Scientist: The target is the Ribonuclease P protein component from Candidatus Saccharibacteria, and the chain may be only one domain of it. The binder is a 91-residue minibinder.
Target sequence: MITRAHRFHGHGSLNYVYRHGRTVRGPLMSLRYCPNTRRETYRMAVVVSKKVNKSAVVRNRIRRRVFEAARLLEDSIQAPHDLVFTVFTETVADLPSADITRAVRAQLQQAGVVPSVRQS
Starting binder sequence: NEFRKALKDSDSLFEVIIDVEVEVRMALNKLENSGGGNERKIRKLSRLLDRVDRIMEEYGEYADSGDEEALEEILEELKDIVDERERVVNS
Everything we say about structure or binding here comes from computed models, and none of it has been measured. The first step makes one edit in the binder's helix 2, V22P. What happens?

Colleague: It ranks far worse, so the starting design remains the best design so far. V22 sits against the target's S49. With P22 the model no longer settles on a trustworthy arrangement, so there are no new contacts to read. Proline lacks the backbone N-H that helices use and tends to break them, which probably explains the drop.

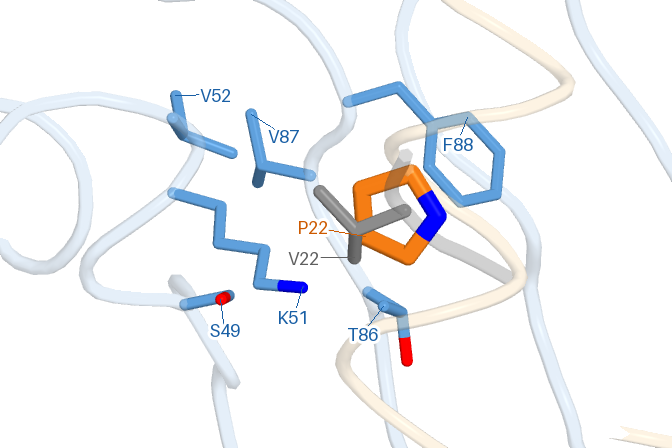
Close-up of the V22P edit with target residues S49, K51, V52, T86, V87 and F88; the old side chain is gray, the new one orange and the target blue. Each close-up shows one of several predicted models, with close polar atoms joined by dashes; the text follows the consensus of the predictions, so the two can differ.

Scientist: The next step keeps position 22 greasy and helix-friendly: V22L.

Colleague: This also ranks worse, though not as badly as proline, and V22 stays. Leucine is only slightly larger than valine and just as nonpolar, yet the predicted pose is again unreliable. Tight space beside S49 is one possible reason, but there are no dependable contacts to confirm it.

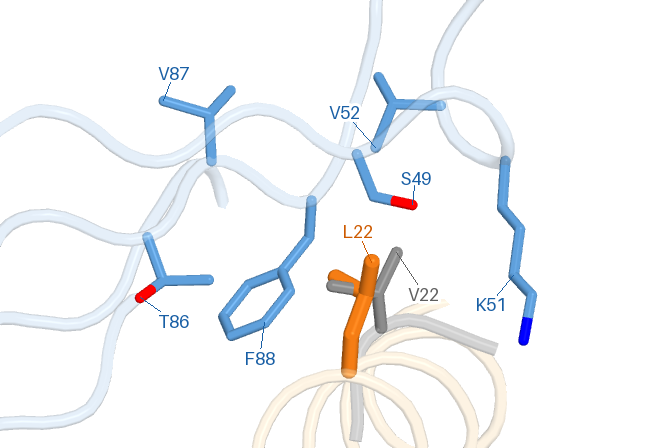
Close-up of the V22L edit with target residues S49, K51, V52, T86, V87 and F88.

Scientist: Now helix 3, with a small change that keeps the charge: D53E.

Colleague: Computed binding goes up by a large margin, and E53 is carried forward. D53 forms salt bridges with the target's R25 and R32. E53 keeps the one to R25, gives up the one to R32, and packs against T23. Nearby, the binder's L49 now packs on R25 too. Glutamate has the same charge on a longer side chain, so the added packing may outweigh the lost salt bridge.

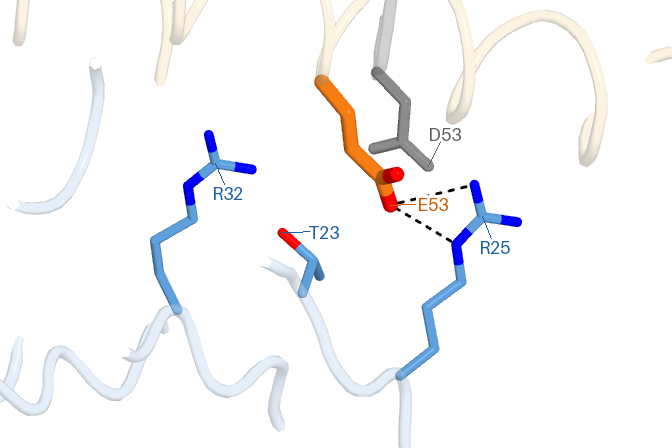
Close-up of the D53E edit with target residues T23, R25 and R32.

Scientist: The following step has three edits: E23K in helix 2, plus E53D and E57Q in helix 3.

Colleague: Together they underperform in silico, and none is kept. E23 had packed on the target's K51 and formed a salt bridge with it; K23 puts a positive charge beside another. D53 keeps the salt bridge to R25 but loses the packing on T23. Q57 gains packing on R19, and the binder's D11 gains an H-bond to H11, without rescuing the design. Charge repulsion at K51 is a likely contributor, but the edits can't be separated here.

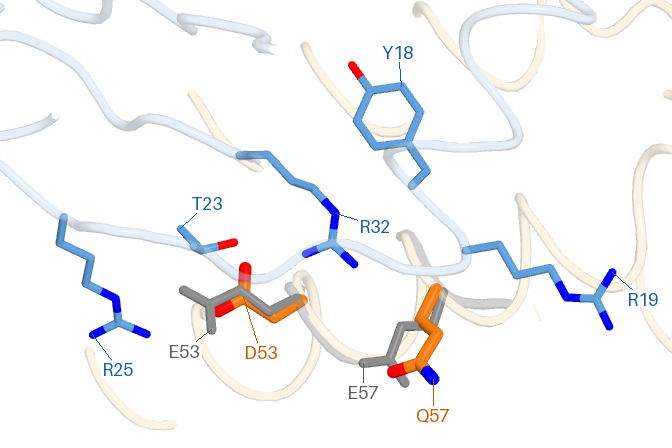
Close-up of the E53D and E57Q edits with target residues Y18, R19, T23, R25 and R32.

Scientist: Next, a single edit in helix 2: R25M, in the binder.

Colleague: The prediction is weaker binding, so the binder's R25 stays. Its side chain H-bonds to the backbone of the target's G26 and packs on F88. M25 keeps the packing but cannot make the H-bond, and that loss probably matters more than the H-bond D11 gains to H11.

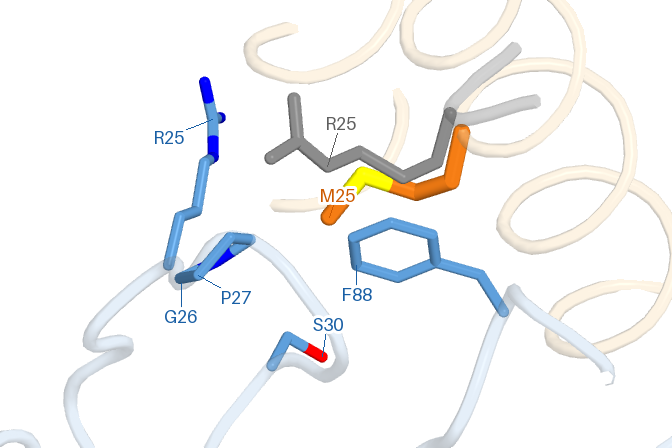
Close-up of the R25M edit with target residues R25, G26, P27, S30 and F88.

Scientist: Then R25M comes back with company: E21Y in helix 2 and M56L in helix 3.

Colleague: This trio outperforms the best design so far, and all three edits carry forward. E21 had only grazed the target's S30 and T86; Y21 packs on both and H-bonds to S30. M25 again keeps F88 and loses the G26 H-bond, while L56 packs on Y18 as M56 did. Since R25M alone ranked worse, its partners seem to compensate. Y21's larger, aromatic surface is a plausible source, though neither partner was tested alone.

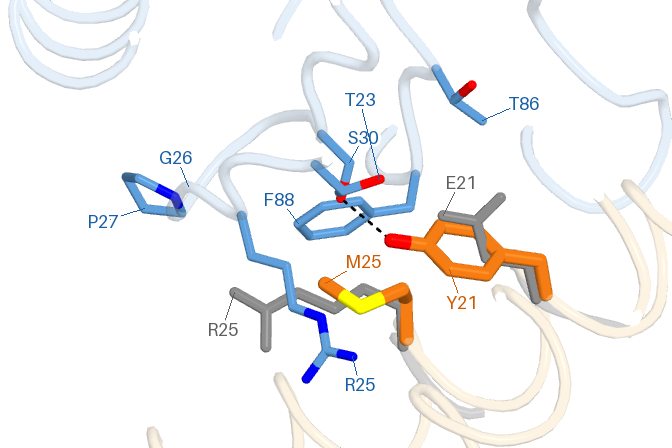
Close-up of the R25M and E21Y edits with target residues T23, R25, G26, P27, S30, T86 and F88.

Scientist: Another triple follows: I18L in helix 2, with E53K and D64S in helix 3.

Colleague: Computed binding falls steeply, and all three are dropped. L18 still packs on the target's V47, as I18 does. K53 loses the salt bridge to R25 and most of the contact with T23, S64 loses D64's salt bridge to R19, and the binder's D50 lets go of R25 as well. New packing by F14 and M26 doesn't make up for it. Removing negative charge opposite arginines is the likely problem, with the shares unknown.

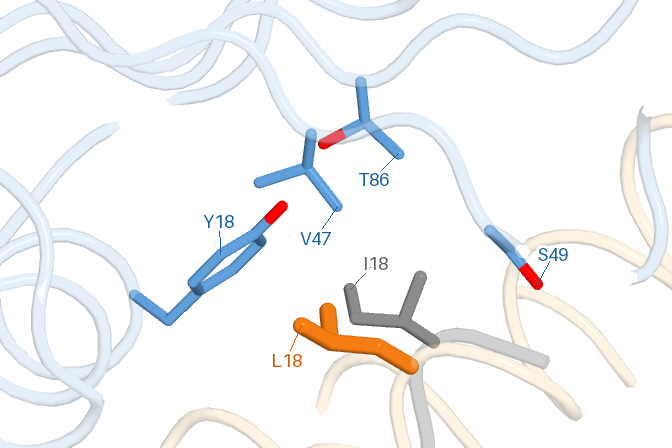
Close-up of the I18L edit with target residues Y18, V47, S49 and T86.

Scientist: What about S65E, one edit near the end of helix 3?

Colleague: It ranks about the same, so S65 stays. Neither side chain has a steady contact with the target, which fits the flat result. S10 and Y59 of the binder pick up contacts with H11, but these don't shift the ranking.

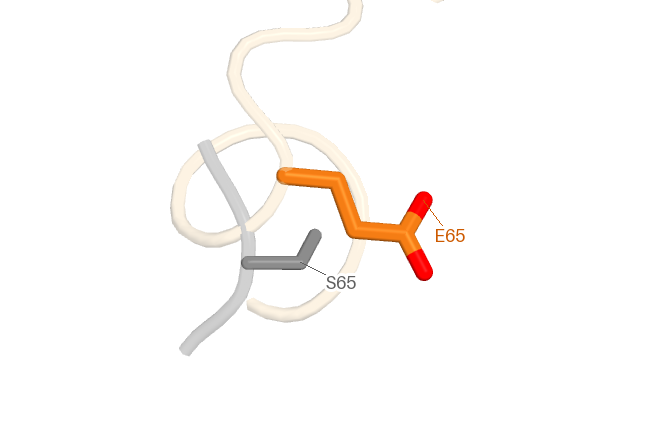
Close-up of the S65E edit, with no target residue close enough to be drawn.

Scientist: Next come two edits at once, E23N in helix 2 and L56E in helix 3.

Colleague: The pair ranks worse and is set aside. N23 barely meets the target's K51, where E23 had packing and a salt bridge. E56 still packs on Y18 and even adds a salt bridge to R32. V22 also loses its packing on S49. The uncharged N23 looks the likelier weak point, but the step doesn't isolate it.

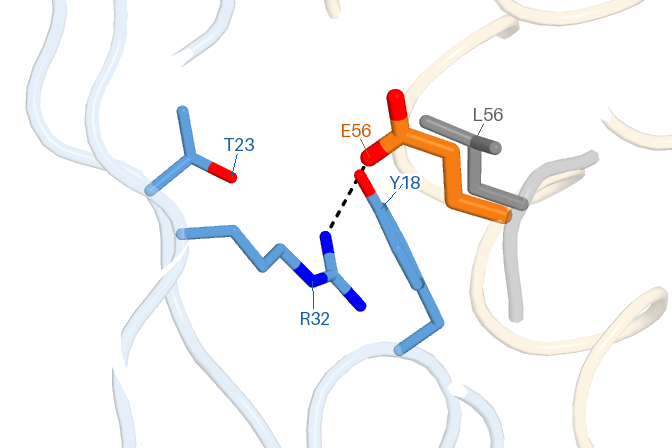
Close-up of the L56E edit with target residues Y18, T23 and R32.

Scientist: This step removes two negative charges: D19N in helix 2 and E53A in helix 3.

Colleague: Binding is predicted to weaken greatly, so D19 and E53 remain. N19 keeps the H-bond to the target's S49 but not the packing on K51. A53 loses both the salt bridge to R25 and the packing on T23, leaving only a faint touch on Y18. Alanine is short and uncharged, so it can't replace what glutamate does there; how much D19N adds is unclear.

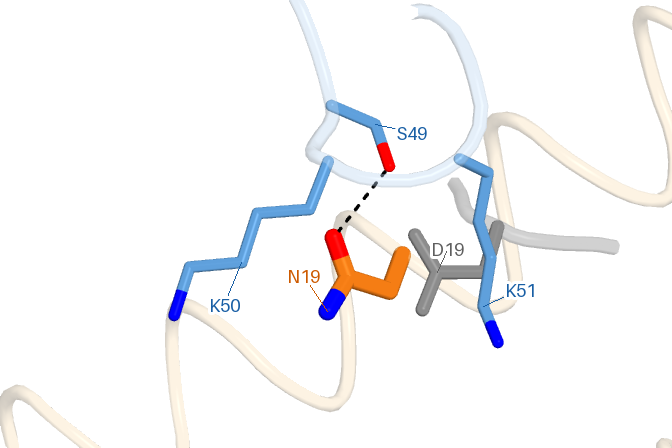
Close-up of the D19N edit with target residues S49, K50 and K51.

Scientist: Now a charge reversal near the start of helix 2: D11R.

Colleague: No real change, and D11 stays. In the best design so far, D11 only brushes the target's H11, and R11 finds no steady contact at all. With so little interaction to lose, even reversing the charge seems to matter little.

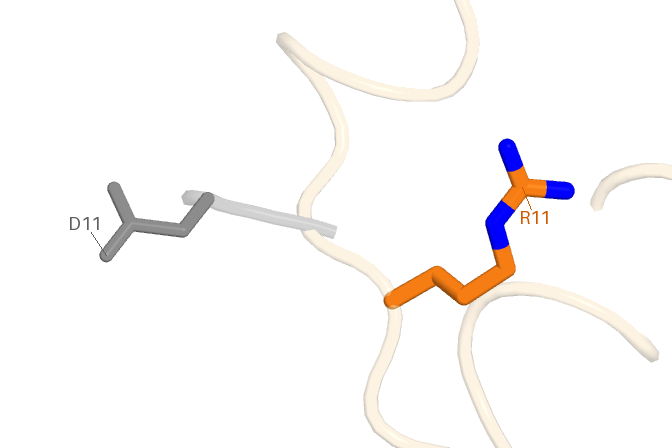
Close-up of the D11R edit, with the old binder laid onto the new pose and no target residue close enough to be drawn.

Scientist: Three edits again: D19N and V22R in helix 2, and E57I in helix 3.

Colleague: They rank far worse together, and none is kept. N19 holds its contacts with S49 and K51. R22 gains H-bonds to the backbone of K51 and F88 and packs on K51, V52 and F88, but V22's packing on S49 is gone. E23 loses both its packing on K51 and its salt bridge there, and I57 loses E57's salt bridge to R32. The new H-bonds evidently don't cover the cost. Placing a positive arginine near K51 may be part of it, but the edits remain tangled.

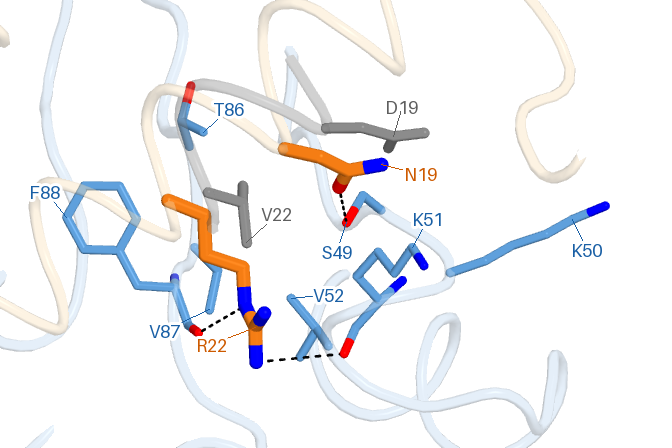
Close-up of the V22R and D19N edits with target residues S49, K50, K51, V52, T86, V87 and F88.

Scientist: Then position 57 alone: E57Q.

Colleague: The ranking barely moves, so E57 stays. Q57 gives up the salt bridge to the target's R32 and packs on R19 instead. One contact may roughly offset the other, and the charge at 57 looks dispensable in the predictions.

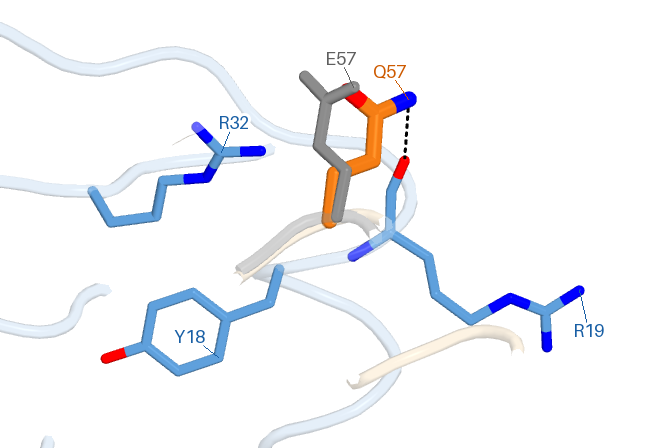
Close-up of the E57Q edit with target residues Y18, R19 and R32.

Scientist: The next step pairs F14Y in helix 2 with G60A in helix 3.

Colleague: This pair is predicted to strengthen binding, and both edits carry forward. F14 packs on the target's Y18. Y14 keeps that, adds an H-bond to Y18 and packs on L14. A60 packs on N15 and R19, which G60 barely reached. Tyrosine's hydroxyl and alanine's methyl group each offer something new, but their shares can't be told apart.

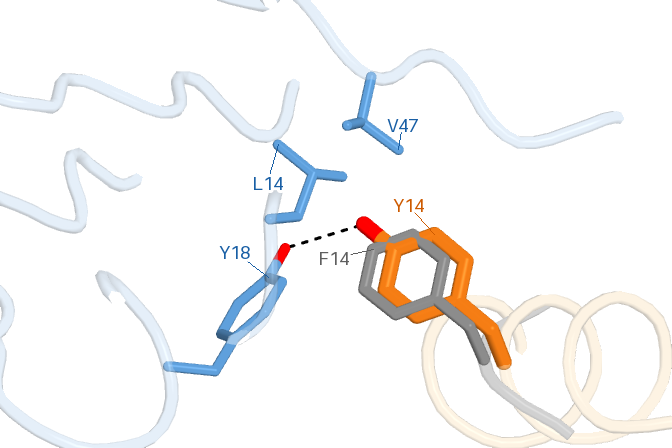
Close-up of the F14Y edit with target residues L14, Y18 and V47.

Scientist: Two arginines go into helix 2 next, M26R and N29R, along with S46T in helix 3.

Colleague: The outcome is level with the best design so far, which stays unchanged. R26 and R29 keep the packing on the target's F88 and add H-bonds to the backbone of K51 and G26 respectively. T46, like S46, hardly touches R25. V22 loses its packing on S49, which may cancel the gains.

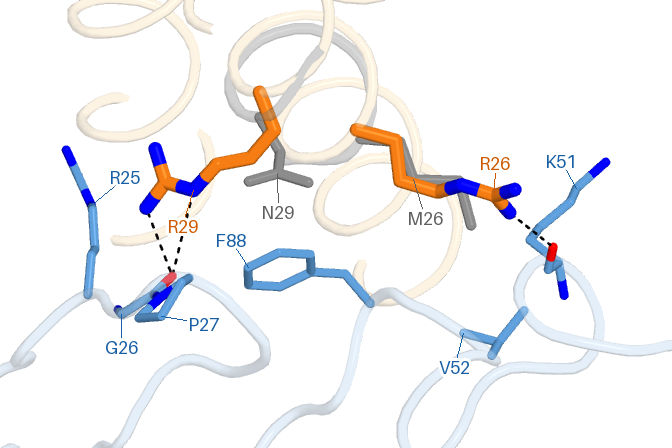
Close-up of the M26R and N29R edits with target residues R25, G26, P27, K51, V52 and F88.

Scientist: And M26R with two edits near the binder's start, K8E and S10P?

Colleague: Again there is no meaningful difference, and none is adopted. R26 repeats its H-bond to the backbone of K51 and its packing on F88, while V22 again loses S49. Position 8 has no steady contact before or after, and P10 loses only S10's faint touch on H11.

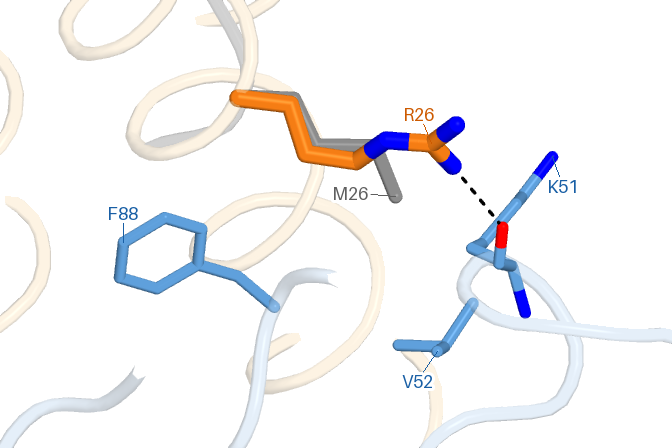
Close-up of the M26R edit with target residues K51, V52 and F88.

Scientist: That was the last step. Which design comes out on top?

Colleague: The one carrying F14Y, E21Y, R25M, D53E, M56L and G60A. It ranks far better than the starting design, with a confidently predicted interface.
Final binder sequence: NEFRKALKDSDSLYEVIIDVYVEVMMALNKLENSGGGNERKIRKLSRLLDRVERILEEYAEYADSGDEEALEEILEELKDIVDERERVVNS

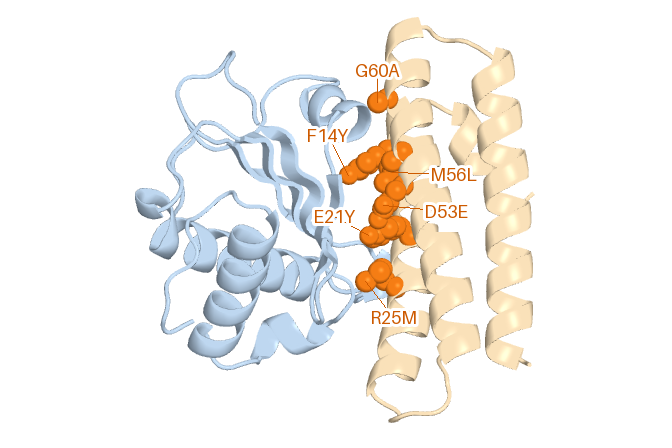
The whole final complex, with the target in pale blue, the binder in pale orange and the side chains that differ from the start as orange spheres.

Scientist: So what does this target want from a binder?

Colleague: The predictions favor negative charge facing its arginines and lysines. In helix 3, position 53 is the clearest case: glutamate beats aspartate on its own, and lysine and alanine appear only in steps that fail badly. D50 and D64 also form salt bridges, to R25 and R19. In helix 2, E23 pairs with K51, and both steps that replace it rank worse, though never alone.

Position 22 favors valine. Proline and leucine each fail alone, and arginine fails in company. Around it, the predictions favor side chains that pack: tyrosine at 21 against S30 and T86, tyrosine at 14 against L14 and Y18, leucine at 56 against Y18, and a small alanine at 60. Those four gained their places in combinations, so their individual worth is unproven. So is methionine at 25, which ranks worse alone.

Positions 11 and 65 tolerate change, as does 57 when glutamate becomes glutamine. Arginine at 26 costs nothing in the combinations tried, but gains nothing either. What to avoid is proline in the middle of helix 2, positive charge beside K51 or R25, and trading a settled contact for a new H-bond on the assumption that it must help.